Client: My target is the sulfate transporter/antisigma-factor antagonist STAS from Marinomonas: MINCVKRDGVATIEIQGAFDFSCHKGFTEAIEKLKAEEVVRVDLSQTTYLDSSALGMLILLRDHVKVVNGSVVLFSPDETVNNALKMANFDRLFKIER

My starting binder is a nanobody: QVQLQESGGGSVQPGGSLTLSCAASGYTDSFVQTGWFRQAPGKENEGVAAILSRRGATTYADSVKGRFTISRDNAKDTVYLRMNSLKPEDTAIYYCASHIFDVETNSLNKYWGQGTQVTVSS

Computed backbone of the complex, before any changes:
Amino acid sequence: MINCVKRDGVATIEIQGAFDFSCHKGFTEAIEKLKAEEVVRVDLSQTTYLDSSALGMLILLRDHVKVVNGSVVLFSPDETVNNALKMANFDRLFKIER
Amino acid sequence: QVQLQESGGGSVQPGGSLTLSCAASGYTDSFVQTGWFRQAPGKENEGVAAILSRRGATTYADSVKGRFTISRDNAKDTVYLRMNSLKPEDTAIYYCASHIFDVETNSLNKYWGQGTQVTVSS
């Protein structure tokens, strides 16, 4: 389940449960609503699993936000999700906050 | 396999116009976003413009807003960047990148073009 909350110039995309291709429509709708925020957070604190389509969606977000000189932060992945991100070298592409 | 081909680069004087094209071939039935990026000599790669396929929503870097227009021809799977009022600072290699959904692997893949040179000088 995808939810987007905006507060104090920060947009937060919250992902609850599995982050897989079923999230594609909701994720791209969240991207369409962005208005050049300096920081876009992807809140992974309730994310139980992610797959290769989720990795692609994160790259999509990063490229989109780069156009407006914003940044993307991945927030609070658990150990399983964080390990998946590290295996894909996403710690080199994104700032990951615990 | 998916291939992106940029065209339309060249040399113009300040104040001139160019239109860049990014044509997709191969596996293109589900592209999601196309963006234009540029790299000037000695500078970092920067974003220029992007268009999302679902509703055609567009986004522009502040440095090009009002001068550049990104658009899409759905019938030909081609994305355009119309560049007006060009400045010497716009001199760069311009790359398109597309995010395309691959139904066979159920994945969202990113593809780059080879780049096209734009030179703005008197």
């Amino acid at each position: 389940m995808i939810n987007c909350v905006k507060r104090d110039g920060v947009a937060t995309i919250e992902i609850q449960g599995a982050f897989d291709f079923s999230c594609h429509k909701g994720f791209t709708e969240a991207i369409e609503k962005l208005k050049a925020e300096e920081v876009v957070r992807v809140d992974l604190s309730q994310t139980t699993y992610l797959d290769s389509s989720a990795l692609g969606m994160l790259i999509l977000l990063r490229d989109h936000v780069k156009v407006v000189n914003g940044s993307v932060v991945l927030f609070s992945p658990d150990e399983t999700v964080n390990n998946a991100l590290k295996m894909a070298n996403f710690d080199r592409l994104f700032k990951i906050e615990r | 396999q998916v291939q992106l081909q940029e065209s339309g680069g060249g040399s113009v004087q300040p104040g001139g116009s160019l239109t860049l094209s990014c044509a997709a071939s191969g596996y293109t039935d589900s592209f999601v976003q196309t963006g234009w990026f540029r790299q000037a000599p000695g500078k970092e790669n920067e974003g220029v413009a992007a268009i999302l396929s679902r509703r055609g929503a567009t986004t522009y870097a502040d440095s090009v807003k009002g001068r550049f227009t990104i658009s899409r021809d759905n019938a030909k799977d081609t994305v355009y960047l119309r560049m007006n009022s060009l400045k010497p600072e716009d001199t760069a290699i311009y790359y398109c990148a597309s995010h395309i959904f691959d139904v066979e692997t159920n994945s969202l893949n990113k593809y780059w073009g080879q780049g096209t040179q734009v030179t703005v000088s008197s």

Where does it sit?

Consultant: On a helical face running from target Phe21 past Glu32 and Leu60 to Asp63 and Val67. Nanobody numbering is sequential along the chain. Every structure and change in binding here is predicted, not measured.

Client: Any binding penalty from p.Phe101Leu?

Consultant: None; the prediction is a large bonus. Binder residue 101, in CDR3, packs on target Phe21 either way, but binder Gln33 and Asn106 gain hydrogen bonds to the target. The smaller side chain may let the loops settle better. This becomes the running best.

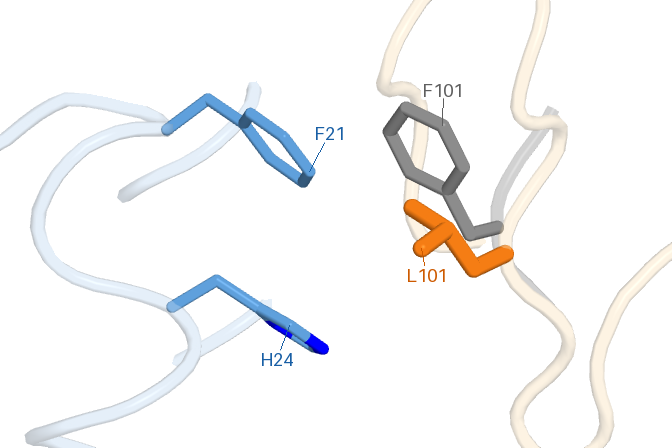
Close-up of p.Phe101Leu by target Phe21 and His24, with the old side chain gray, the new one orange and target residues blue. The close-ups each come from a single predicted structure, whose polar contacts are dashed; the description keeps to bonds found in a majority of the models.

Client: Does p.Ala57Ser/p.Asn106Lys make it a weaker binder?

Consultant: Stronger, in fact, as modelled. In CDR2, Ser57 grazes target Glu32, where alanine had no steady contact. Lys106 stays on target Phe21 but loses a backbone hydrogen bond to Ser53. Binder Arg55 gains a salt bridge to Glu32, and Leu101 reaches target His24. Neither substitution can take sole credit; both carry forward.

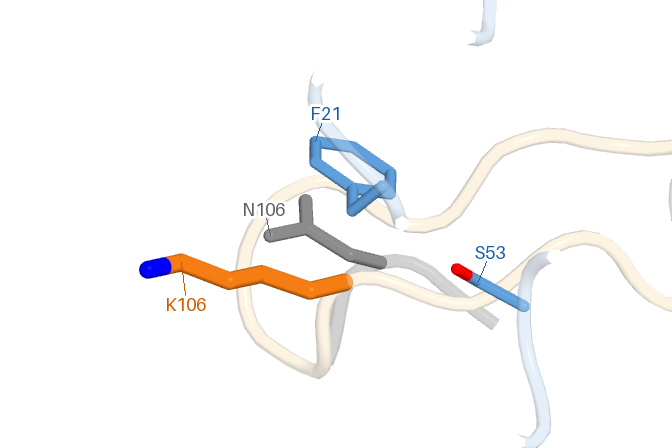
Close-up of p.Asn106Lys with target Phe21 and Ser53.

Client: Does p.Ser107Glu render the binder less effective?

Consultant: No, about equally effective in the prediction. This CDR3 serine only brushes target Phe21 and Ser53, and glutamate only brushes Ser52 and Ser53, so the charge apparently finds no partner. The running best stands.

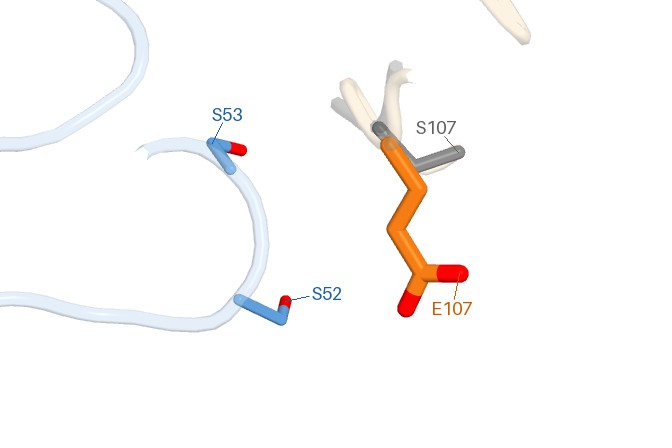
Close-up of p.Ser107Glu with target Ser52 and Ser53.

Client: If p.Arg54Gln were built, would it beat the running best?

Consultant: Probably not; they'd be about even. In CDR2, Arg54 forms a salt bridge with target Glu29 but lies near the like-charged Lys25. Glutamine removes both attraction and repulsion, which may cancel. Arginine stays.

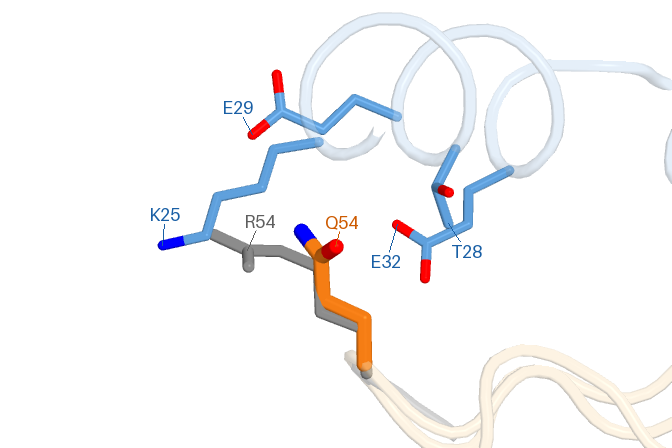
Close-up of p.Arg54Gln with target Lys25, Thr28, Glu29 and Glu32.

Client: Is p.Ala50Tyr/p.Ser57Ile deleterious to binding?

Consultant: Yes, severely so by prediction, and it is dropped. Binder Ala50 and Ser57 lightly touch target Val67 and Glu32, respectively. Bulkier replacements might not fit, but the variant has no reliable placement, so the cause is uncertain.

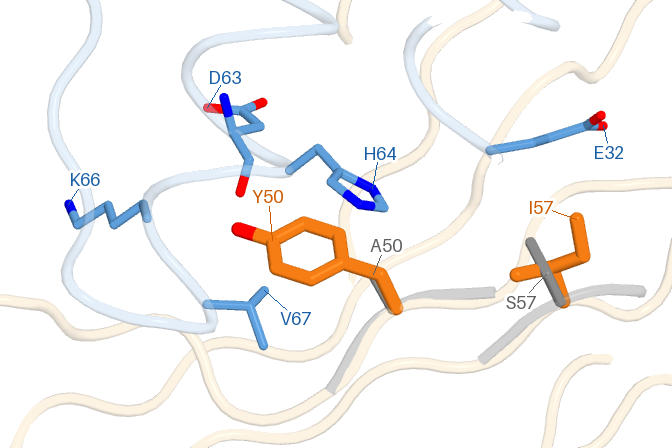
Close-up of p.Ala50Tyr/p.Ser57Ile laid onto the earlier design's pose, with target Glu32, Asp63, His64, Lys66 and Val67.

Client: Rate p.Arg54Gln/p.Arg55Asn for binding.

Consultant: Harmful, most likely, and not kept. Gln54 hydrogen-bonds to target Glu32, while Asn55 still packs there but cannot replace arginine's salt bridge. Since p.Arg54Gln alone is neutral, losing Arg55 is the likely cost, at least with Arg54 also gone.

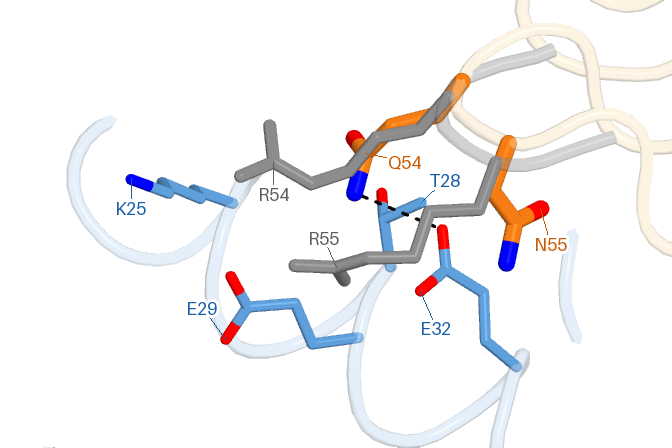
Close-up of p.Arg54Gln/p.Arg55Asn with target Lys25, Thr28, Glu29 and Glu32.

Client: Any penalty from p.His99Lys/p.Ser107Leu?

Consultant: Yes, a large predicted penalty, so it is discarded. His99, in CDR3, packs on target Ile59, Leu60 and Asp63 and hydrogen-bonds to Asp63; Ser107 is peripheral. Lysine may be a poor stand-in for that ring, but no trustworthy complex emerges to show which substitution matters.

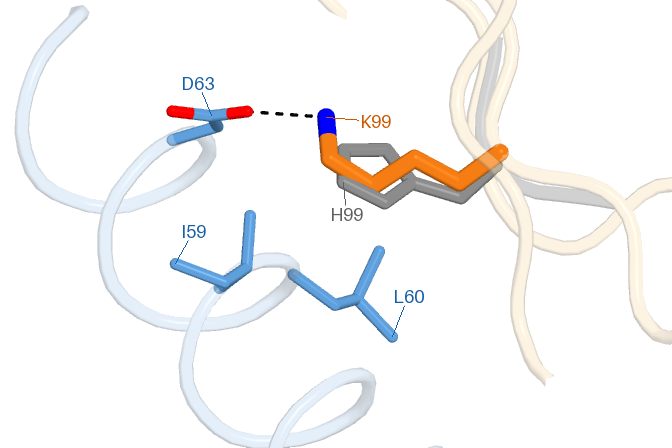
Close-up of p.His99Lys with target Ile59, Leu60 and Asp63.

Client: Would p.Leu101Met/p.Ser107Gln weaken binding?

Consultant: No, it is computed to be roughly equivalent. Methionine, also nonpolar, keeps leucine's packing on target Phe21 and His24. Gln107 adds a hydrogen bond to target Ser52 without evident net benefit. The running best is unchanged.

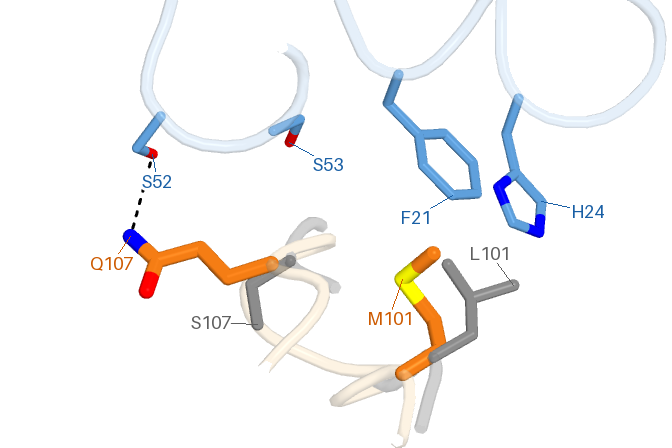
Close-up of p.Leu101Met/p.Ser107Gln with target Phe21, His24, Ser52 and Ser53.

Client: Does p.Val32Tyr/p.Arg54Asn/p.Thr59Ser make the binder less effective?

Consultant: Yes, far less, the prediction says, and it is set aside. Binder Val32, in CDR1, rests on target Leu60, Arg54 pairs with Glu29, and Thr59, in CDR2, rests on Val67. Tyrosine could crowd Leu60 and serine lacks threonine's methyl, but without a dependable pose these remain guesses.

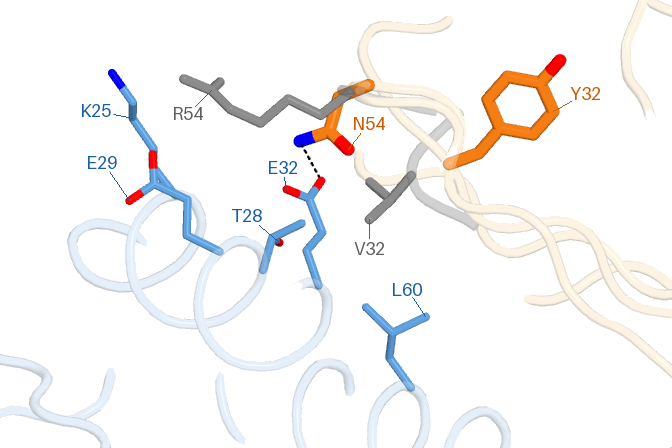
Close-up of p.Val32Tyr/p.Arg54Asn with target Lys25, Thr28, Glu29, Glu32 and Leu60.

Client: Would p.His99Asn/p.Leu108Ile beat the running best?

Consultant: Probably not; it would fall short. Asn99 keeps the hydrogen bond to target Asp63 but loses packing on Ile59 and Asp63. Ile108, in CDR3, keeps target Gly56 and Leu60 but loses Met57. Binder Arg55 also loses its salt bridge. Thinner packing may explain the drop, and neither substitution is kept.

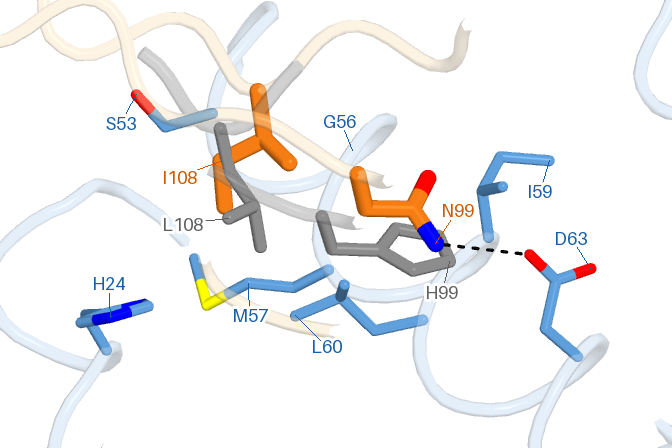
Close-up of p.His99Asn/p.Leu108Ile with target His24, Ser53, Gly56, Met57, Ile59, Leu60 and Asp63.

Client: Is p.Gln33Met/p.Arg54His/p.Val103Tyr deleterious?

Consultant: No; it is predicted to be advantageous. In CDR1, Met33 gives up a hydrogen bond to target His64 but extends its packing from Leu60 and His64 to Asp63. His54 leaves both target Glu29 and Lys25, just grazing Glu32. In CDR3, Tyr103 packs on target Phe21 and His24, where valine only brushed Phe21. Broader packing plausibly helps, though the contributions aren't separated. This is the new running best.

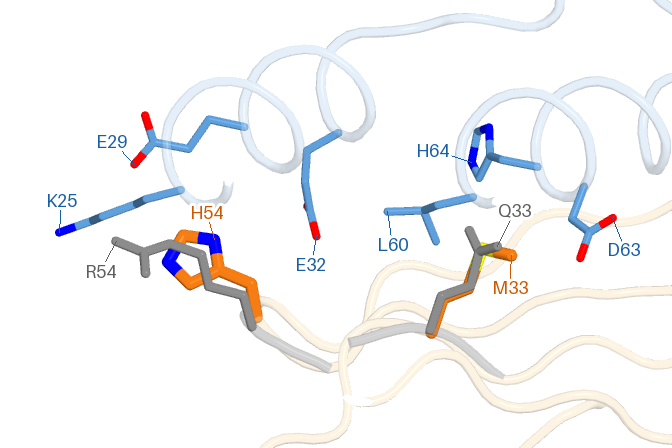
Close-up of p.Gln33Met/p.Arg54His with target Lys25, Glu29, Glu32, Leu60, Asp63 and His64.

Client: Rate p.Leu52Pro/p.Thr59Leu/p.Tyr103Val.

Consultant: Very harmful, most likely, and not adopted. In CDR2, Pro52 keeps target Glu32 but loses Ile31, and Leu59 shifts from Val67 to His64 and Val68. Val103 gives up tyrosine's packing on target Phe21 and His24. Any of these could contribute.

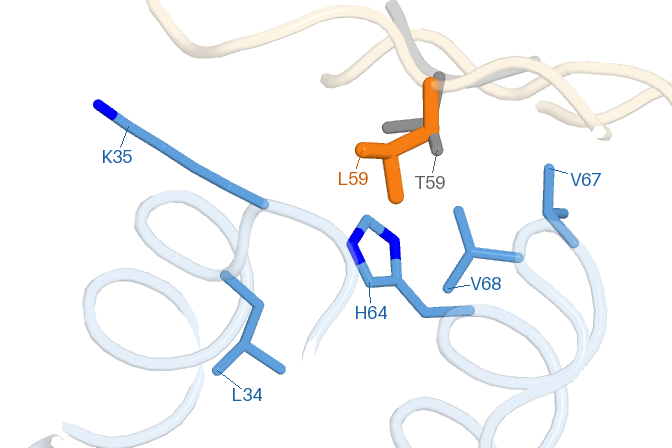
Close-up of p.Thr59Leu with target Leu34, Lys35, His64, Val67 and Val68.

Client: Any binding penalty from p.Leu101Phe?

Consultant: Yes, a predicted penalty, so leucine stays. Phenylalanine packs on the same target Phe21 and His24, but binder Tyr103 loses His24 and Leu52 loses Glu32, while Thr59 gains a hydrogen bond to His64. The ring may displace its neighbors, consistent with the earlier gain on removing it.

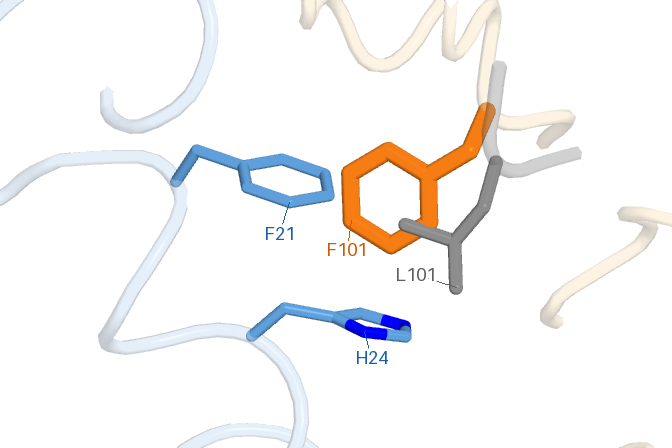
Close-up of p.Leu101Phe with target Phe21 and His24.

Client: Does p.Asp102Pro/p.Lys106Asn/p.Ser107Arg make it a weaker binder?

Consultant: Yes, much weaker as modelled, and it is left behind. Pro102 loses aspartate's faint touch on target Phe21, Asn106 packs there as lysine did, and Arg107 hydrogen-bonds to Ser52. Binder Tyr103, though unchanged, comes off both Phe21 and His24, suggesting that the substitutions reshape CDR3.

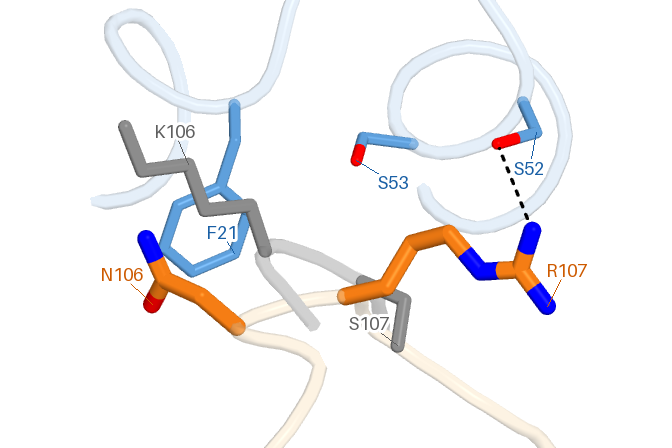
Close-up of p.Lys106Asn/p.Ser107Arg with target Phe21, Ser52 and Ser53.

Client: Does p.Leu52Thr/p.Thr59Ser render it less effective?

Consultant: Yes, far less in the prediction, so neither is kept. Thr52 gains a hydrogen bond to target Glu32 but loses Ile31. Ser59 only skims target Val67, and binder Val32 comes off Leu60. One polar bond apparently cannot repay that lost nonpolar packing.

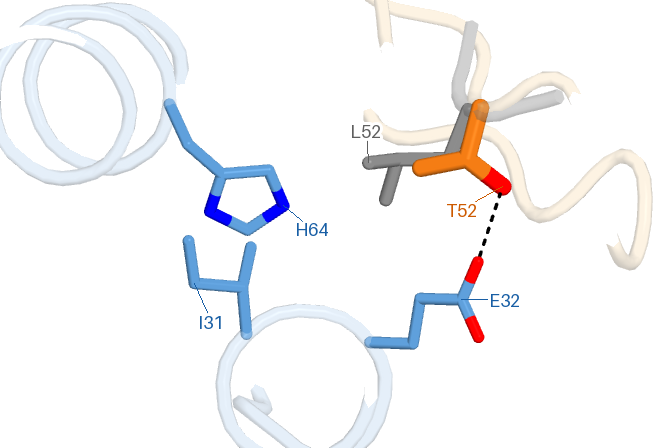
Close-up of p.Leu52Thr with target Ile31, Glu32 and His64.

Client: Would p.Leu101Ile beat the running best?

Consultant: Probably not; they'd be about level. Isoleucine is the same size and packs on target Phe21 and His24 just as leucine does. Leucine stays.

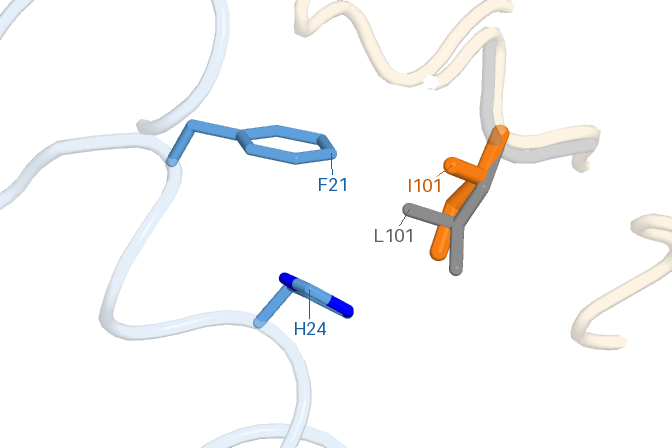
Close-up of p.Leu101Ile with target Phe21 and His24.

Client: Which design comes out best overall?

Consultant: The one carrying p.Gln33Met/p.Arg54His/p.Ala57Ser/p.Phe101Leu/p.Val103Tyr/p.Asn106Lys, predicted to bind far better than the start, with a confidently modelled interface: QVQLQESGGGSVQPGGSLTLSCAASGYTDSFVMTGWFRQAPGKENEGVAAILSHRGSTTYADSVKGRFTISRDNAKDTVYLRMNSLKPEDTAIYYCASHILDYETKSLNKYWGQGTQVTVSS

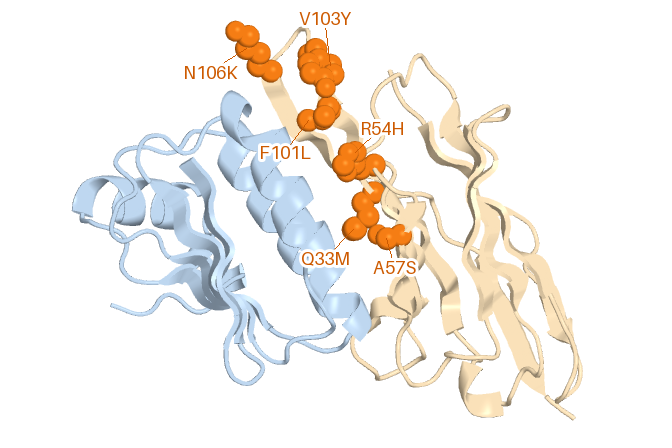
The final complex, with the target pale blue, the binder pale orange and side chains differing from the start as orange spheres.

Client: What does this target want from a binder?

Consultant: The predictions favor broad, well-fitted packing. Around target Phe21 and His24, they favor a medium nonaromatic, nonpolar side chain at binder position 101, the best-isolated lesson, accompanied by Tyr103 and Lys106. Target Leu60 is covered by binder Val32, Met33, His99 and Leu108, while binder Leu52 meets Ile31 and Thr59 meets Val67.

The polar anchors are binder His99 and Lys110 to target Asp63, and framework Asn45 to Lys66, though the latter two binder residues are never varied. Arg55 seems worth keeping, although its salt bridge is not among the final design's main contacts. Positions 54 and 107 each tolerate at least one polar replacement.

The predictions disfavor phenylalanine at 101. Less certainly, since these come in combinations, they disfavor bulk at 32, 50 or 57, proline at 52 or 102, replacing His99, and trading nonpolar packing for a hydrogen bond.